User: The target is a sulfurtransferase from Pseudomonadota: MSEKKLMDFVAEARKNVKEIAPADLAEKMENGEDWLVVDVREPYEFEKMHAPNSILVPRGLLEGAADPNTPHRIDALVNAREKPVAVMCATGGRAAMSVQRLQDMGFTNVVNIAGGIKSWEGEDLPVESGAYTGPLP

The starting design is a 65-residue minibinder: SRDEELERAVAEFVRAPRGERPLTEAEYEELARRFGEGYTIVEFRRKVRELSKRLRAEELARRAQ

Where do they meet?

Model: At an acidic surface of the target, made of E27 and E30 on one helix, the stretch from E121 to E128, and nearby P52. The binder's third helix faces the carboxylates with R45, R46, R49, K53 and R56. Its loop residues R21 to L23 run beside target V127, followed by E25 and Y28 on the second helix. All structures here are computed rather than measured, as is every verdict on whether a swap helps, harms or leaves binding alone.

User: What does Y28→F + S52→R do to the binder?

Model: The modelled interaction gets much weaker. Binder Y28 hydrogen-bonds to the backbone of target D124, and S52, on the third helix, bonds to the same residue. The mutant cannot be placed reliably. Losing the tyrosine hydroxyl or crowding the serine's spot with arginine could each be responsible.

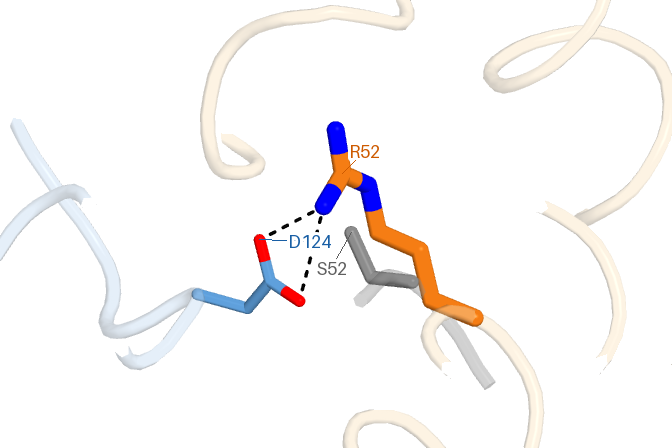
S52→R is shown near target D124, with the old side chain gray, the new one orange and target residues blue. Here and below, any dashes link polar atoms that lie close in one sampled model; the text follows the consensus of the predictions, so the two can differ.

User: And P22→Q + K53→R?

Model: Predicted binding falls sharply. Binder Q22 keeps proline's contacts with target E121, D124 and V127 and adds a hydrogen bond to the L125 backbone, but R53 loses lysine's salt bridge to target E123. Binder E25 also loses its backbone hydrogen bond to target E128. A new salt bridge from binder R45 to target E30 apparently fails to compensate.

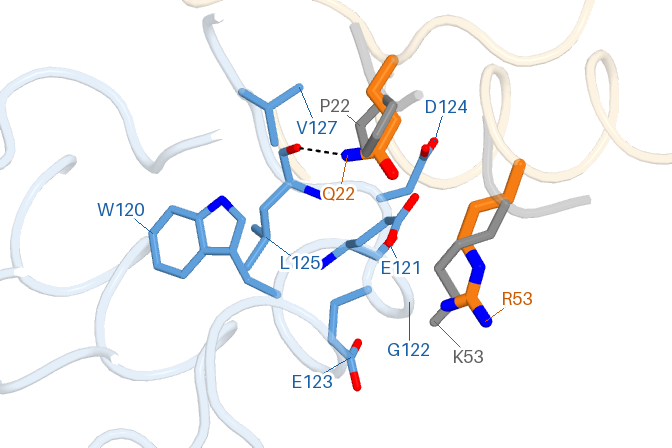
P22→Q + K53→R is shown with target W120 through L125 and V127.

User: What about R49→T + K53→R?

Model: This mutant is far weaker in the model, with no dependable pose. Binder R49 normally forms a salt bridge with target E27 and lies against E123, D124 and L125. Threonine is probably too short to link those regions, though the swap at 53 may contribute.

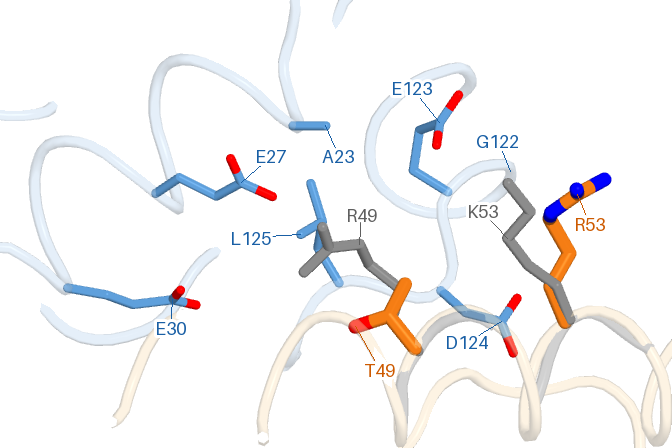
R49→T + K53→R is laid onto the earlier pose, near target E27, E30, E123 and D124.

User: How does E20→R fare?

Model: It weakens the modelled interaction. This binder loop position only grazes target E121, with either side chain. A positive charge might seem suited to an acidic target, and the contacts do not explain the loss.

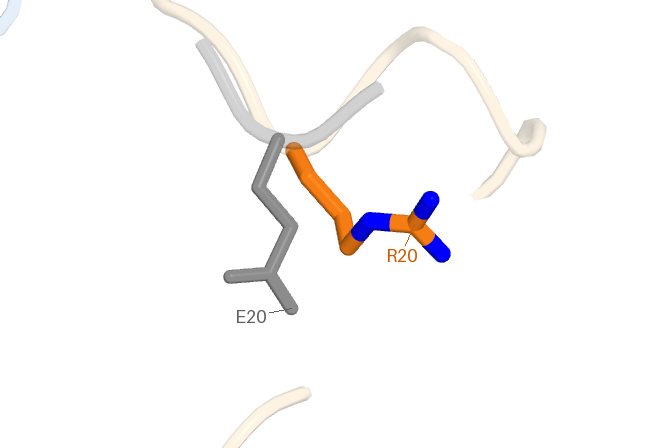
E20→R is shown with no target residue near enough to draw.

User: What happens with E20→L + E25→W?

Model: Computed binding drops steeply. Binder L20 makes no lasting contact. W25 still touches target P52 and reaches P126, but the backbone hydrogen bond to E128 goes. Binder Y28 loses its bond to target D124, while I41 and V42 leave target E30 and E27, suggesting that the bulky indole shifts the binder.

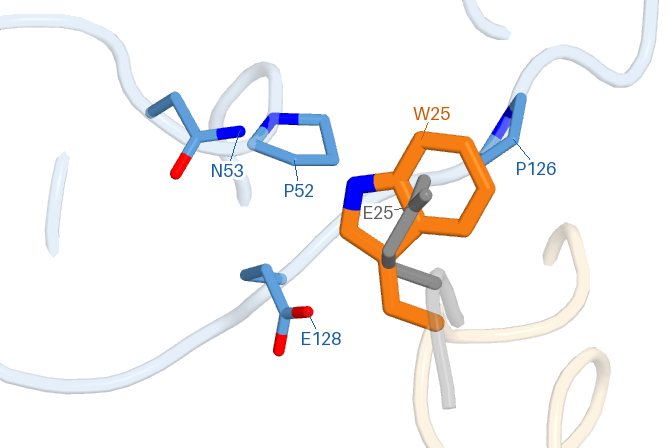
E25→W is shown among target P52, N53, P126 and E128.

User: And L23→Y?

Model: The predicted interaction becomes much weaker, and the pose uncertain. Binder L23 holds target V127 through a hydrogen bond between their backbones. Tyrosine could in principle make that bond too, so this contact does not account for the result.

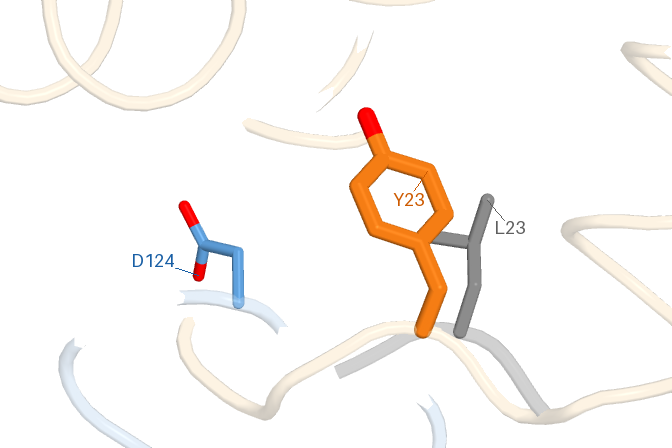
L23→Y is shown with target D124.

User: What comes of P22→A?

Model: Modelled binding weakens. Alanine in the binder loop still meets target D124 and V127 but no longer E121, and binder E25 loses its backbone bond to target E128. Proline's ring probably supplies both contact surface and a stiffness that keeps the loop aligned.

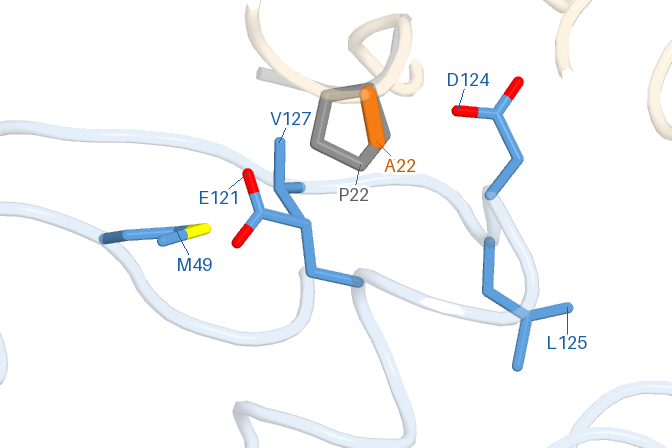
P22→A is shown with target M49, E121, D124, L125 and V127.

User: How about R21→L?

Model: A much weaker interaction is predicted. Binder R21 rests against target V127, and with leucine no trustworthy arrangement emerges. Although leucine could suit a valine neighbour, the loop may need arginine's reach or charge.

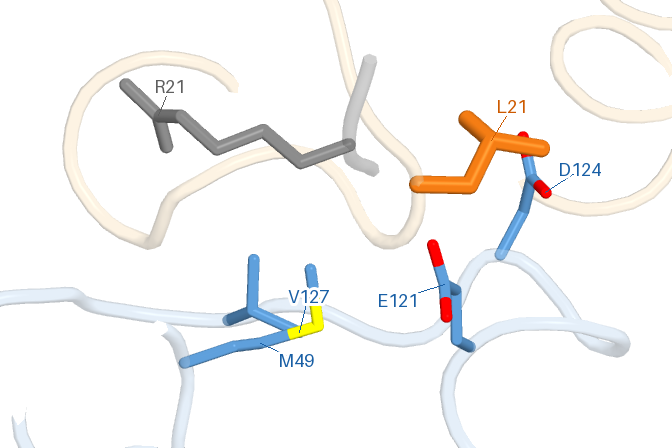
R21→L is laid onto the earlier pose beside target M49, E121, D124 and V127.

User: What does E25→W + V42→K give?

Model: It gives weaker computed binding. Binder W25 trades target P52 and E128 for contact with P126 and a backbone bond to V127. On the third helix, K42 hydrogen-bonds to target N31, whereas valine touched E27. Binder R49 and R56 gain bonds to the target backbone, but I41 and R45 leave target E30. As in the earlier W25 mutant, binder Y28 loses its bond to target D124, which casts suspicion on tryptophan without isolating it.

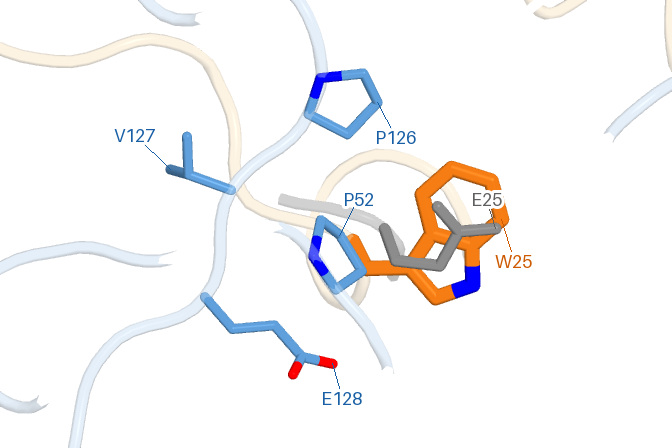
E25→W is shown with target P52, P126, V127 and E128.

User: And L23→F + I41→R?

Model: The modelled interaction gets stronger, and this mutant replaces the start as the running best. Binder F23 keeps the backbone bond to target V127, and R41, on the third helix, lies against target E30 as isoleucine did. Binder T24 now touches target E128, and R45 forms a salt bridge with target E30. Extra positive charge near E30 may help, or phenylalanine may settle the loop, but the two effects cannot be separated.

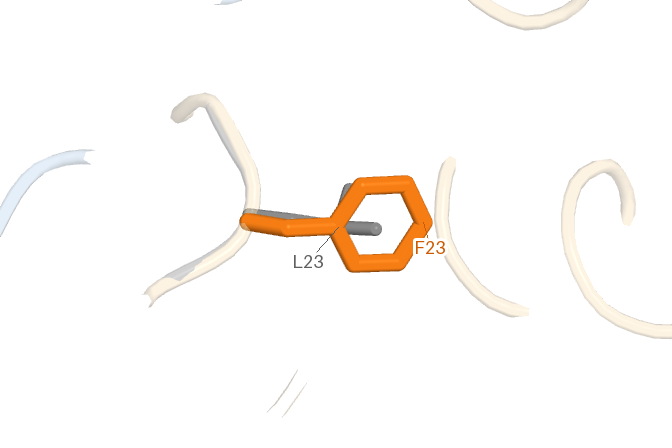
L23→F is shown with no target residue within drawing range.

User: On that background, what about P22→E + K53→M?

Model: Predicted binding is far weaker, with no reliable placement. Glutamate brings negative charge to where binder P22 met target E121 and D124, and methionine cannot replace the salt bridge from binder K53 to target E123. Either could plausibly upset the interface.

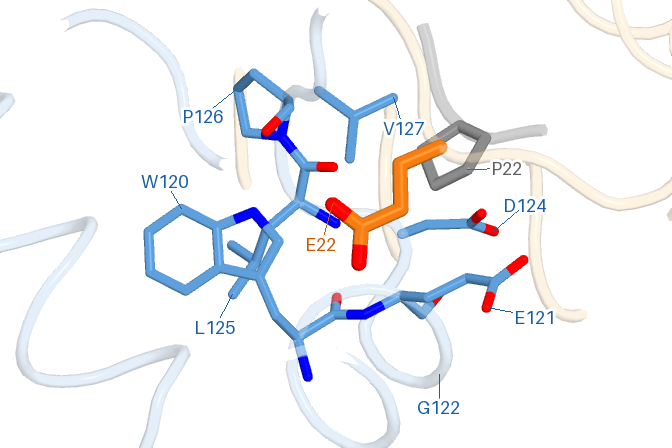
P22→E is laid onto the earlier pose near target E121, D124, V127 and their neighbours.

User: How does R49→V + S52→Y do?

Model: It greatly weakens the modelled interaction and leaves the pose unresolved. Valine cannot reproduce binder R49's salt bridge to target E27, and tyrosine is probably too large for the place where binder S52 bonds to target D124.

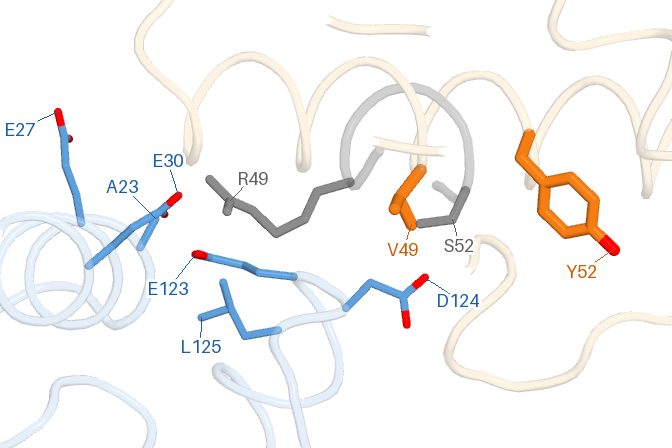
R49→V + S52→Y is shown with target A23, E27, E30 and E123 through L125.

User: What is the effect of R45→Q?

Model: Computed binding is much weaker. Binder Q45 touches target A26 and hydrogen-bonds to E30, a neutral substitute for the salt bridge. Binder R41 picks up a bridge to E30, yet T24 leaves target E128, Y28 loses its bond to target D124, and binder E25 sits near the like charge of E128. Arginine at 45 seems to help seat the wider interface.

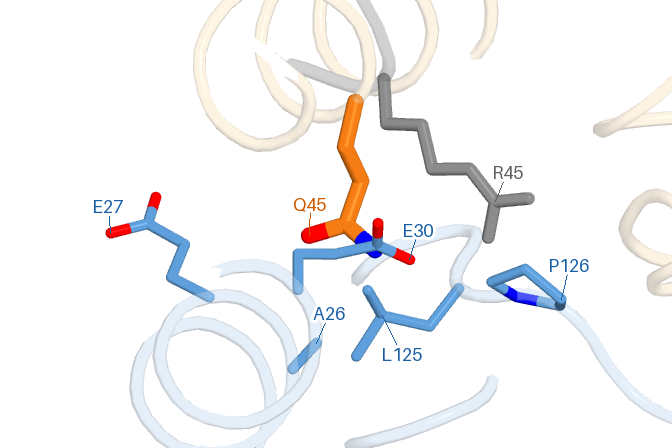
R45→Q is shown with target A26, E27, E30, L125 and P126.

User: And F23→Y + R45→Q?

Model: The predicted interaction falls far below the running best. No pose is dependable enough to show what becomes of the binder's bonds to target V127 and E30. The loss fits the earlier mutants, where tyrosine at 23 and glutamine at 45 each did badly alone.

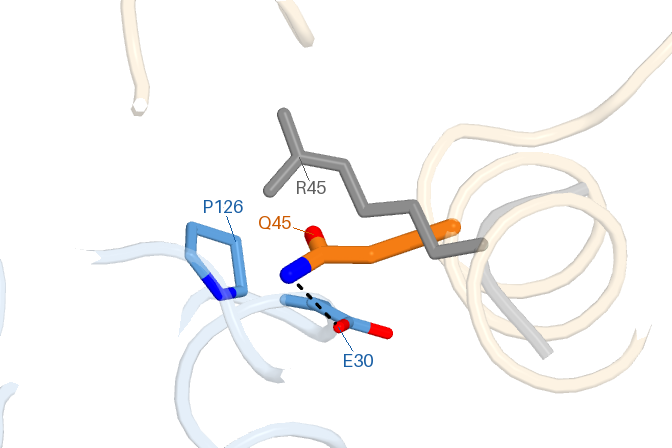
R45→Q is shown with target E30 and P126.

User: What happens with P17→A?

Model: Modelled binding strengthens, so A17 joins F23 and R41 in the running best. This position on the binder's first helix has no persistent target contact before or after. Binder S52 now nestles against target D124 as well as bonding to it. Alanine suits a helix better than proline, so the benefit may be indirect, but the contacts explain little.

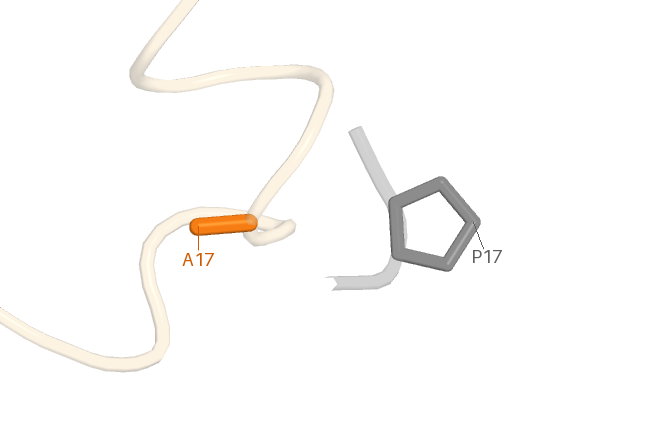
P17→A is shown with the old binder laid onto the new pose and no target residue close enough to draw.

User: How about F23→E + E25→M?

Model: The computed interaction weakens greatly, and the binder's position becomes unclear. Binder F23 and E25 had made backbone hydrogen bonds with target V127 and E128, with E25 also touching P52 and P126. An acid at 23 may be repelled by this surface, though methionine's share is unknown.

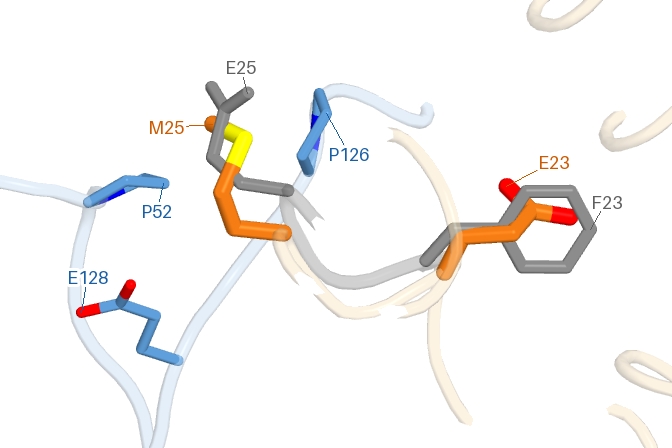
F23→E + E25→M is shown with target P52, P126 and E128.

User: What does Y28→Q do?

Model: It makes predicted binding much weaker. Binder Q28 still touches target P126 but lacks the hydrogen bond to the D124 backbone, and binder S52 loses its close fit against D124. Tyrosine's rigid ring probably holds a donor where flexible glutamine does not.

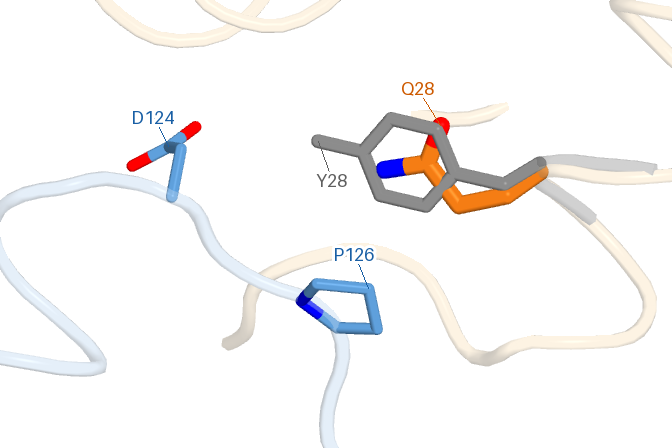
Y28→Q is shown with target D124 and P126.

User: And E20→D + R41→K?

Model: The modelled interaction is essentially unchanged, and the running best stays. Binder D20 brushes target E121 as glutamate did, and K41 keeps the contact with target E30. Both swaps preserve charge, which may be why they are tolerated.

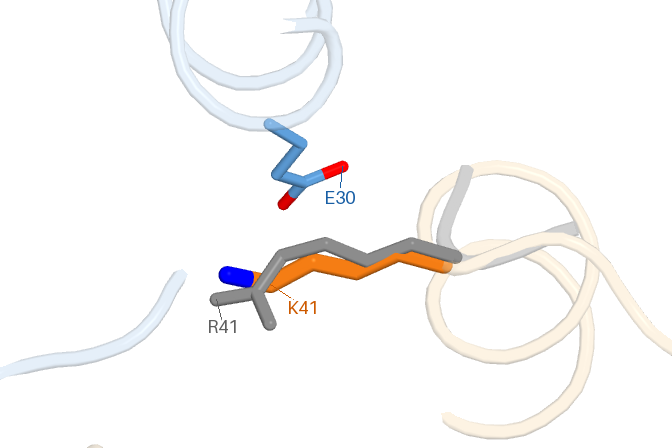
R41→K is shown beside target E30.

User: What about R49→K + S52→N?

Model: Expected binding drops a long way, and no credible pose remains. Binder R49 had joined target E27 to D124 and L125, while S52 fitted against target D124. Lysine keeps the charge but lacks arginine's broad guanidinium group, and asparagine is polar but bigger than serine. Shape therefore seems to matter at one position or both.

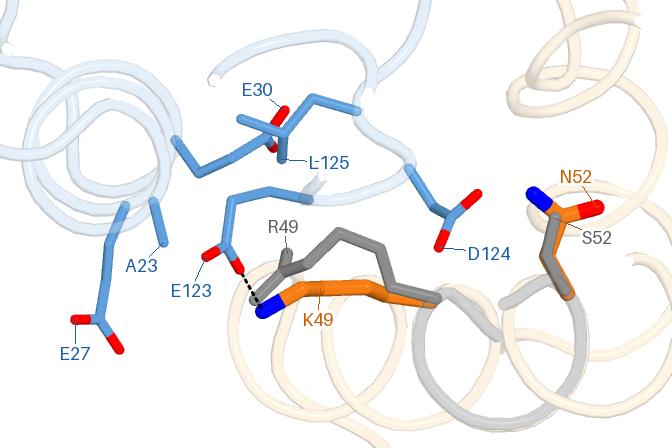
R49→K + S52→N is shown with target A23, E27, E30 and E123 through L125.

User: Which design is best overall?

Model: The one carrying P17→A + L23→F + I41→R, whose modelled interaction is much stronger than the start's, with a confidently predicted interface: SRDEELERAVAEFVRAARGERPFTEAEYEELARRFGEGYTRVEFRRKVRELSKRLRAEELARRAQ

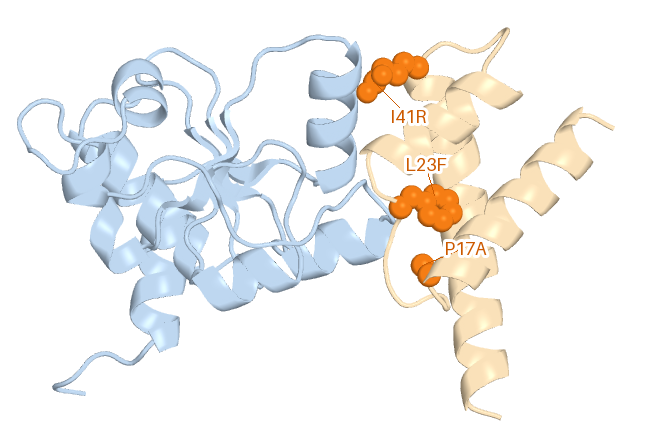
The whole final complex is shown with the target pale blue, the binder pale orange and the side chains changed from the start as orange spheres.

User: So what does this target want from a binder?

Model: The predictions favor long, positive side chains along the binder's third helix: R45 for target E30, R46 and R49 for E27, K53 for E123, and R56 for E121 and D124. Arginine or lysine appears acceptable at binder position 41. Target D124 also takes hydrogen bonds from the binder's small S52 and, at its backbone, from Y28, whose ring meets target P126.

Alongside, the binder's P22, F23 and E25 follow target V127 and E128, with proline supplying a close fit and the others backbone hydrogen bonds. Away from the interface, alanine is favored over proline at binder position 17.

The predictions argue against glutamine at binder positions 28 and 45, tyrosine at 23, leucine at 21 and replacing P22. Tryptophan at 25, larger residues at 52 and replacements for R49 or K53 also look unfavorable, though they appear only in paired swaps. Positive charge seems useful where it meets a target carboxylate directly, but it is no general remedy, since arginine at 20 weakens modelled binding.